The target, a PadR transcription regulator N-terminal domain-containing protein from Acidobacteriota: MPAAEDDPTAFLPLSPPVFHVMVSLADRDRHGYAIIKEVAERTGGAQRLGAGTLYAILKRLLDDGLIAEVPGAHAEADDQRRRYYRLTPLGRRVARVEVDRLERAVASARSSRLFGRTRSA

The starting design, a 68-residue minibinder: SREEMERRARREYERVRREYPEFADEFRRDAEIIMEFMLKQGGDLEEFNEPVEALIEEVKEKAREAAQ

Computed backbone of the complex, before any changes:
């Protein structure tokens, strides 16, 4: 059926930098530097992307159809032309399914002795 | 064009090599990744300038952190 090419689980798991790039595009379209800043801000500085790493990720996400380019120049602070990117509908589904996967992993870990509760063997 | 992007990247690389030599190889590699991306996507020199400026700021930030 047509949905086989759009199966979001085919792209999982996402690496942390890829996941955060996709999340940075969930609320608005962003140009490259804005993605770097947003990822750093959302992660409290834990994920600081280099520009080369970012553009390697963007290439992969474009090739996979998880993001798309937004036509035209769009700048808030200056007149320089910038390329903006947006999350596609498939990209949104992939990010959401990855969140579900991570939530299950967290739930599994929280039911373990890591959190002070004893389970019988 | 490729030639214009290569000239811009080379100019900045020579500056990075002089001022921040320990980051020069990484800068060159990253600039090439970005240039090839822009060429594939039909970008022009002006659109290439934004990520190059980001690379330069990255080098400066790494240099400040290394000096602490």
């Amino acid at each position: 059926m047509p949905a086989a090419e759009d199966d979001p689980t085919a792209f999982l798991p996402l690496s942390p930098p890829v996941f955060h790039v996709m999340v940075s595009l969930a609320d608005r379209d962003r140009h490259g530097y804005a993605i770097i800043k947003e990822v750093a801000e959302r992660t409290g500085g834990a994920q600081r992307l280099g520009a080369g790493t970012l553009y390697a990720i963007l290439k992969r996400l474009l090739d996979d159809g998880l993001i798309a380019e937004v036509p035209g120049a769009h700048a808030e602070a200056d007149d320089q032309r910038r390329r903006y990117y947006r999350l596609t509908p498939l990209g949104r589904r992939v990010a959401r399914v990855e969140v579900d996967r991570l939530e299950r992993a967290v739930a599994s870990a929280r039911s373990s002795r890591l959190f002070g509760r004893t389970r019988s063997a | 064009s490729r030639e214009e992007m290569e000239r811009r990247a080379r100019r900045e690389y020579e500056r990075v090599r002089r001022e921040y030599p320990e980051f020069a190889d990484e800068f060159r590699r990253d600039a090439e990744i970005i240039m090839e991306f822009m060429l594939k996507q039909g970008g022009d020199l002006e659109e290439f300038n934004e990520p190059v400026e980001a690379l330069i700021e990255e080098v400066k930030e790494k240099a400040r952190e290394a000096a602490q």

The site centered on a target helix, with small A51 and G52 at one end and Y55, L58 and L62 forming a largely hydrophobic patch further along. Around it lay the target's H31 and Y33, acidic D63 and E69, and a loop bearing R81, R82 and R83. The binder met this surface with its second and third helices.

Every structure and binding effect here was computed rather than measured. Each trial was compared with its parent, the best design up to that point.

## Trial 1: A31->L + M38->I + K40->S

Once A31->L + M38->I + K40->S was introduced, the predicted interaction weakened sharply. Binder M38 had rested against target Y55 and R83, whereas the shorter, branched isoleucine made no lasting contact. Serine gave up K40's salt bridge to target D63, and binder position 31 had no steady contact either way. Either loss could have mattered, and the starting design remained the parent.

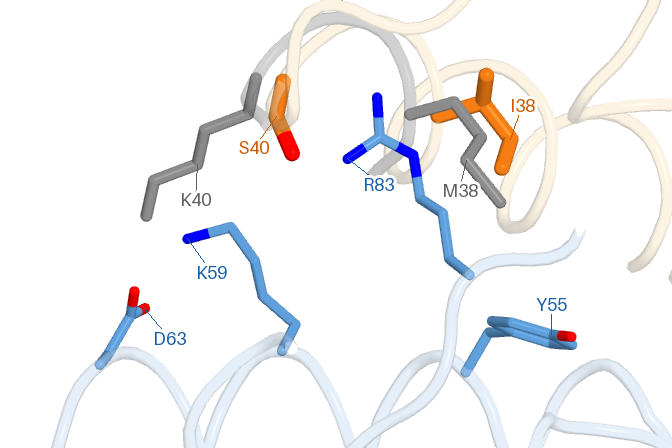
Binder K40->S and M38->I near target Y55, K59, D63 and R83, with old side chains gray, new ones orange and target residues blue. Only one of the repeated predictions is pictured each time, with dashes for its possible hydrogen bonds; the description keeps to bonds found in a majority of the models.

## Trial 2: M38->V + Q41->D + E61->A

Given M38->V + Q41->D + E61->A, the variant was expected to fall far short of the parent in binding. It could not be placed reliably on the target. Binder Q41 had hydrogen-bonded to target E69, so aspartate may have set two negative charges together, though its effect could not be separated from the others.

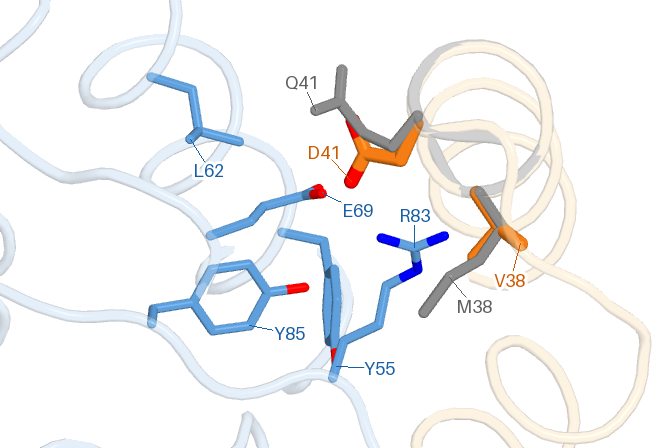
Binder Q41->D and M38->V, overlaid on the parent's pose beside target Y55, L62, E69 and R83.

## Trial 3: F37->V + E53->A + L55->Y

The F37->V + E53->A + L55->Y variant's modelled grip was far looser than before, with no trustworthy bound arrangement. Binder F37 had nestled among target Y55, L58, K59, L62 and Y85. Valine probably could not fill that space, while tyrosine at binder position 55 may have crowded target A51.

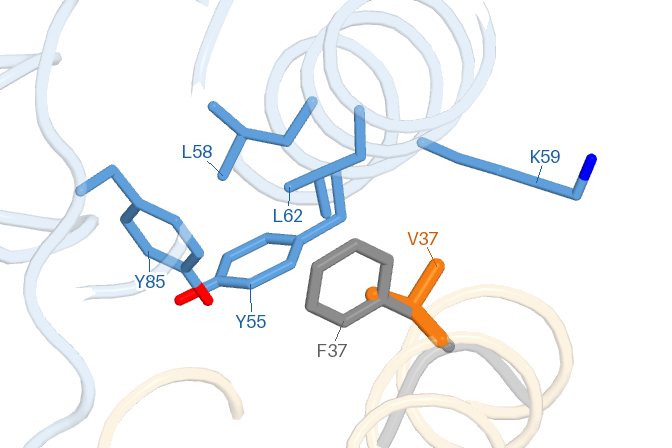
Binder F37->V, overlaid on the parent's pose among target Y55, L58, K59, L62 and Y85.

## Trial 4: E61->M

When E61->M was introduced into the parent, predicted binding was essentially unchanged. The binder's glutamate had only grazed target R48, and methionine found no steady partner, so little seemed to be at stake. The substitution was not kept.

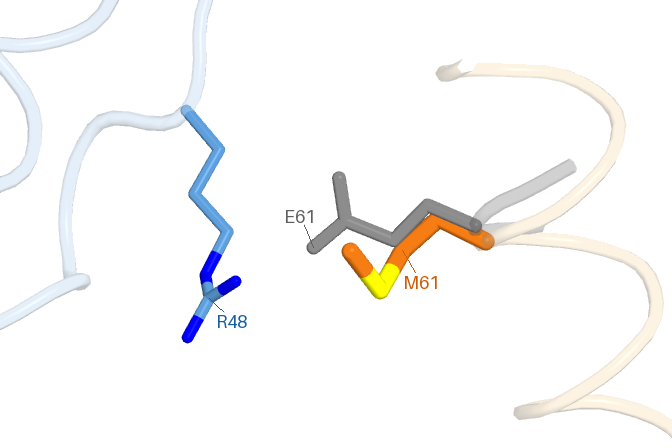
Binder E61->M near target R48.

## Trial 5: M38->I + E47->F + E53->D

With M38->I + E47->F + E53->D in place, the computed interaction weakened. Binder E47 had formed salt bridges with target R81 and R83. Phenylalanine lay against the same arginine loop but could not balance its charge, and binder I38 again missed target Y55. New hydrogen bonds, including one from binder D53 to target Q80, apparently did not compensate.

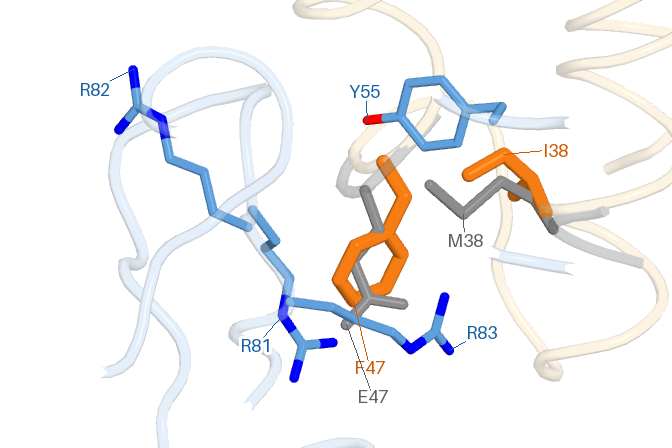
Binder E47->F and M38->I beside target Y55, R81, R82 and R83.

## Trial 6: Q41->R

Given Q41->R, the variant was expected to surpass the parent in binding. At the end of the binder's second helix, arginine kept glutamine's packing against target L62 and E69 and the backbone hydrogen bond to R83. It also turned the hydrogen bond with target E69 into a salt bridge. That charge pairing probably outweighed the loss of binder K40's bridge to target D63, and this variant became the parent.

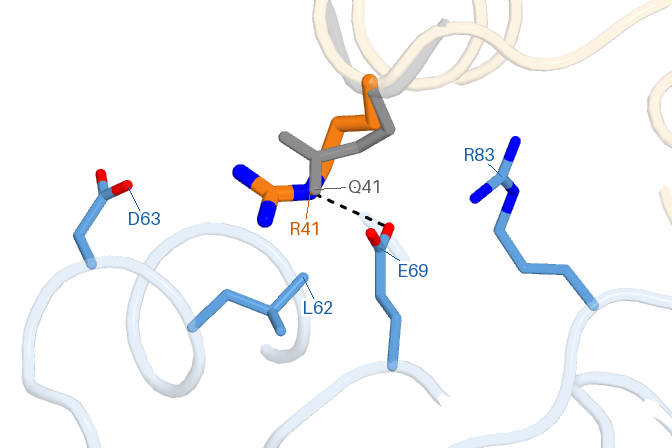
Binder Q41->R among target L62, D63, E69 and R83.

## Trial 7: I33->V + D44->E + E50->M

The I33->V + D44->E + E50->M variant's predicted hold was much looser, and its position on the target was uncertain. Binder E50 had hydrogen-bonded to target H31 and the backbone of Y33. Methionine is poorly suited to that job, making it a plausible cause, although the two milder substitutions may have contributed.

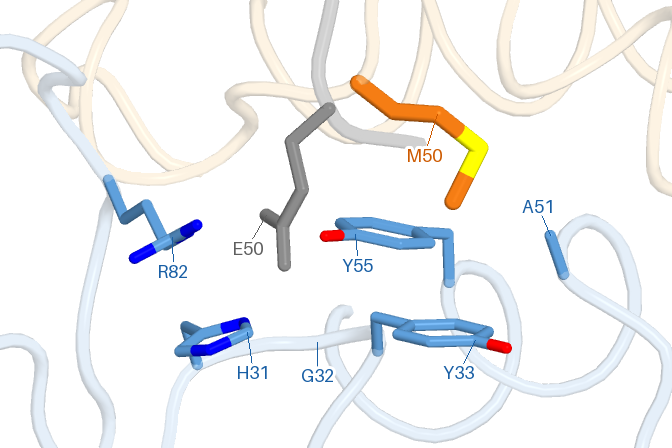
Binder E50->M, overlaid on the parent's pose near target H31, Y33 and R82.

## Trial 8: S1->G

Introducing S1->G left computed binding about the same. Neither serine nor glycine at the binder's N-terminus made lasting contact with the target, and the parent was retained.

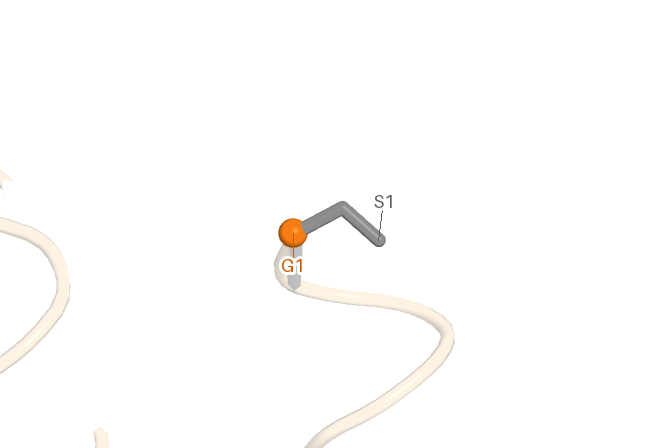
Binder S1->G, with no target residue close enough to draw.

## Trial 9: P51->D

Once P51->D was introduced, the predicted interaction weakened greatly, and no dependable pose emerged. Binder P51, in the third helix, had sat against the ring of target Y55. Aspartate likely put a charge that prefers water where a compact nonpolar side chain had fitted.

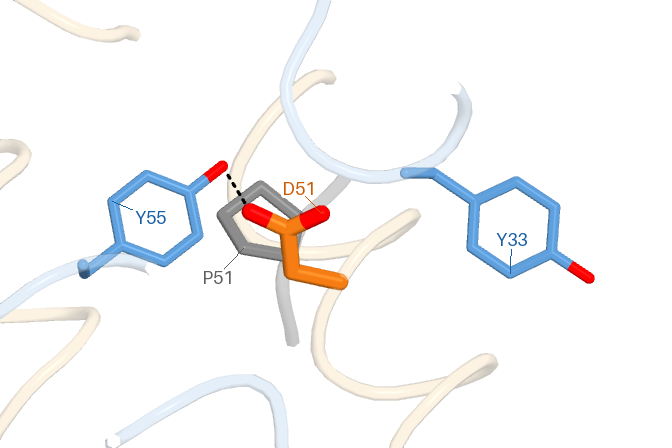
Binder P51->D near target Y33 and Y55.

## Trial 10: L55->F

Given L55->F, the variant was expected to bind less well than the parent. Like the binder's leucine, phenylalanine touched target A51, but binder E58 lost its hydrogen bond to that residue's backbone. Binder D30 gained one to the backbone of target G52, suggesting that the larger ring shifted the local fit.

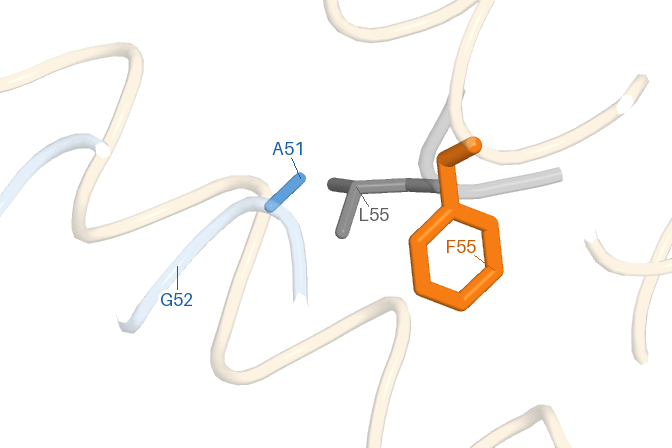
Binder L55->F beside target A51 and G52.

## Trial 11: L55->H

The L55->H variant's modelled grip was far looser than the parent's. Histidine also touched target A51 and also cost binder E58 its hydrogen bond there, although binder I33 gained contact with target G52. Both rings may have been the wrong shape for this spot, with histidine's polarity adding a further penalty.

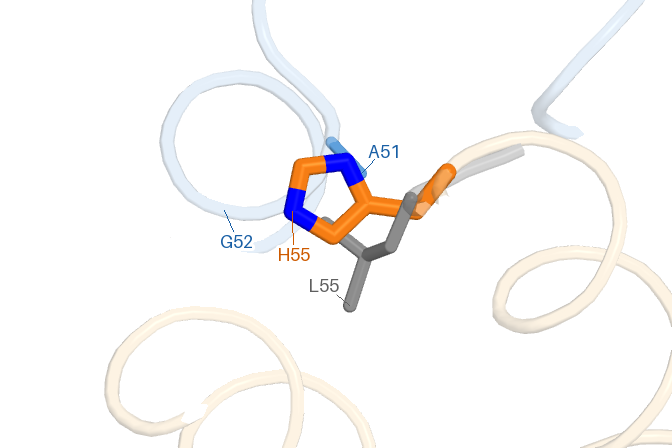
Binder L55->H beside target A51 and G52.

## Trial 12: S1->G + D44->T + A54->V

When S1->G + D44->T + A54->V was introduced, predicted binding improved. Binder A54 had touched only target Y33, while the larger valine reached A51 too, and binder I33 settled against target Y55 and A56. Threonine surrendered D44's salt bridge to target R81, and binder E50 lost its hydrogen bonds to target H31 and Y33.

Better hydrophobic packing was a plausible explanation. S1->G had been neutral alone, but the other two substitutions were never separated. All three passed into the new parent.

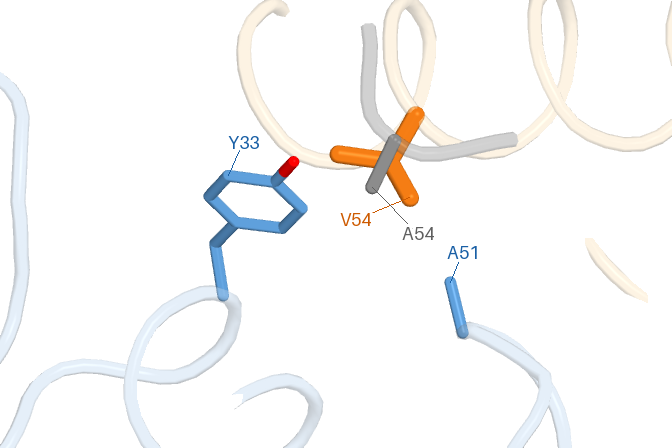
Binder A54->V beside target Y33 and A51.

## Trial 13: P51->M

With P51->M in place, the computed interaction weakened. Methionine kept proline's contact with target Y55 and added Y33, but binder M38 and E47 lost contacts with the target's arginine loop, including E47's salt bridge to R83. Taken with the aspartate result, this suggested that the position needed to be compact as well as nonpolar.

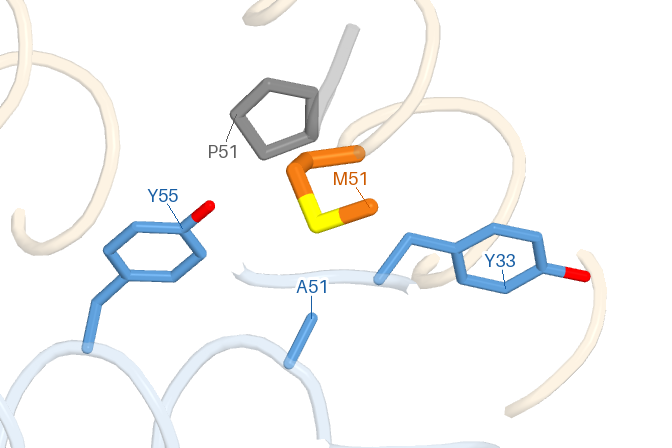
Binder P51->M among target Y33, A51 and Y55.

## Trial 14: I33->F

Given I33->F, the variant was expected to bind more tightly than the parent. In the binder's second helix, phenylalanine kept isoleucine's contacts with target Y55 and A56 and extended to K59, probably helping by covering more of the target helix.

Elsewhere, binder G42 gained a backbone hydrogen bond to target R83 and binder E50 regained target H31, while binder M38 and E47 lost some packing on the arginine loop. Binder K40 also no longer sat near the like charge of target K59. This variant became the parent.

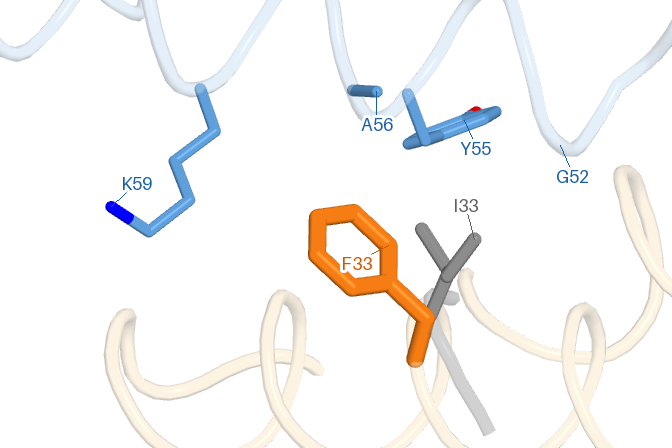
Binder I33->F beside target G52, Y55, A56 and K59.

## Trial 15: M38->F + E47->Y + E58->A

The M38->F + E47->Y + E58->A variant's predicted grip was much looser than before. Binder F38 still met target Y55, and binder Y47 lay along the arginine loop, but the salt bridge to target R83 was gone, as was binder G42's hydrogen bond to it. Alanine removed binder E58's contacts with target G50 and the A51 backbone. Aromatic packing seemingly could not replace these polar anchors.

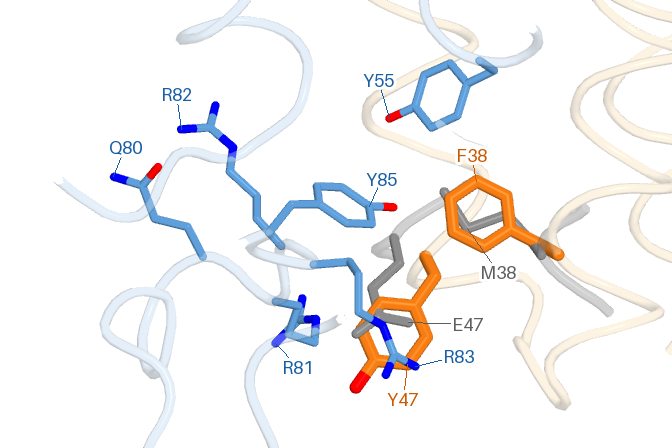
Binder E47->Y and M38->F near target Y55, R81, R82 and R83.

## Trial 16: M38->V + E46->D + E61->R

When M38->V + E46->D + E61->R was introduced, predicted binding was greatly weakened. Binder V38 lost methionine's contact with target Y55, and binder R61 brought a positive charge near target R48. Binder D46 traded packing on target R81 for a salt bridge, while binder G42 and E50 lost hydrogen bonds to target R83 and Y33, respectively. Lost contacts and repulsion may both have contributed, and the parent was retained.

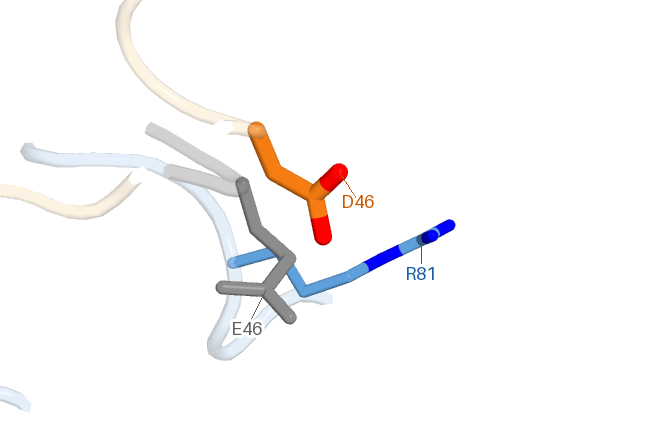
Binder E46->D beside target R81.

## What this target wants

The best design carried S1->G + I33->F + Q41->R + D44->T + A54->V. It had a confidently modelled interface and was predicted to bind far better than the starting design.

Its sequence: GREEMERRARREYERVRREYPEFADEFRRDAEFIMEFMLKRGGTLEEFNEPVEVLIEEVKEKAREAAQ

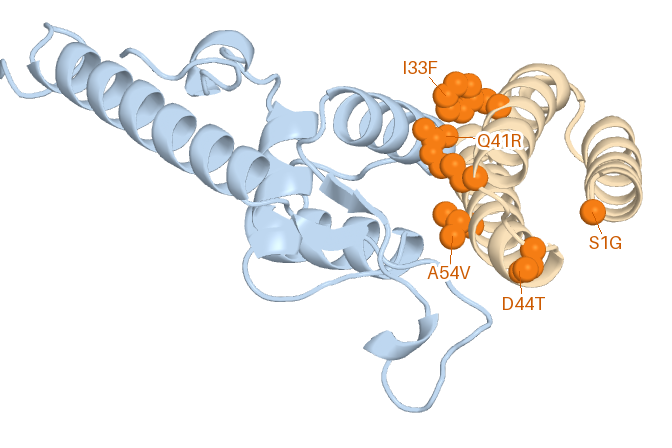
The final complex, with the target pale blue, the binder pale orange and side chains that differ from the start as orange spheres.

The predictions favored a broad hydrophobic face around target Y55, built from aromatic binder F33 and F37, aliphatic I34, flexible M38 and compact P51. Near target A51, they favored moderately sized aliphatic side chains, binder L55 and probably V54.

Around that core, they favored matched polar partners: binder R41 for target E69 and D63, binder E47 for target R83, binder E50 for target H31, Y33 and R82, and binder E58 for the backbone of target A51.

The clearest things to avoid were rings at binder position 55 and charged or long side chains at 51. Shrinking binder F37, replacing M38 and removing the anchoring glutamates also accompanied weaker predicted binding, though these were tested only alongside other substitutions.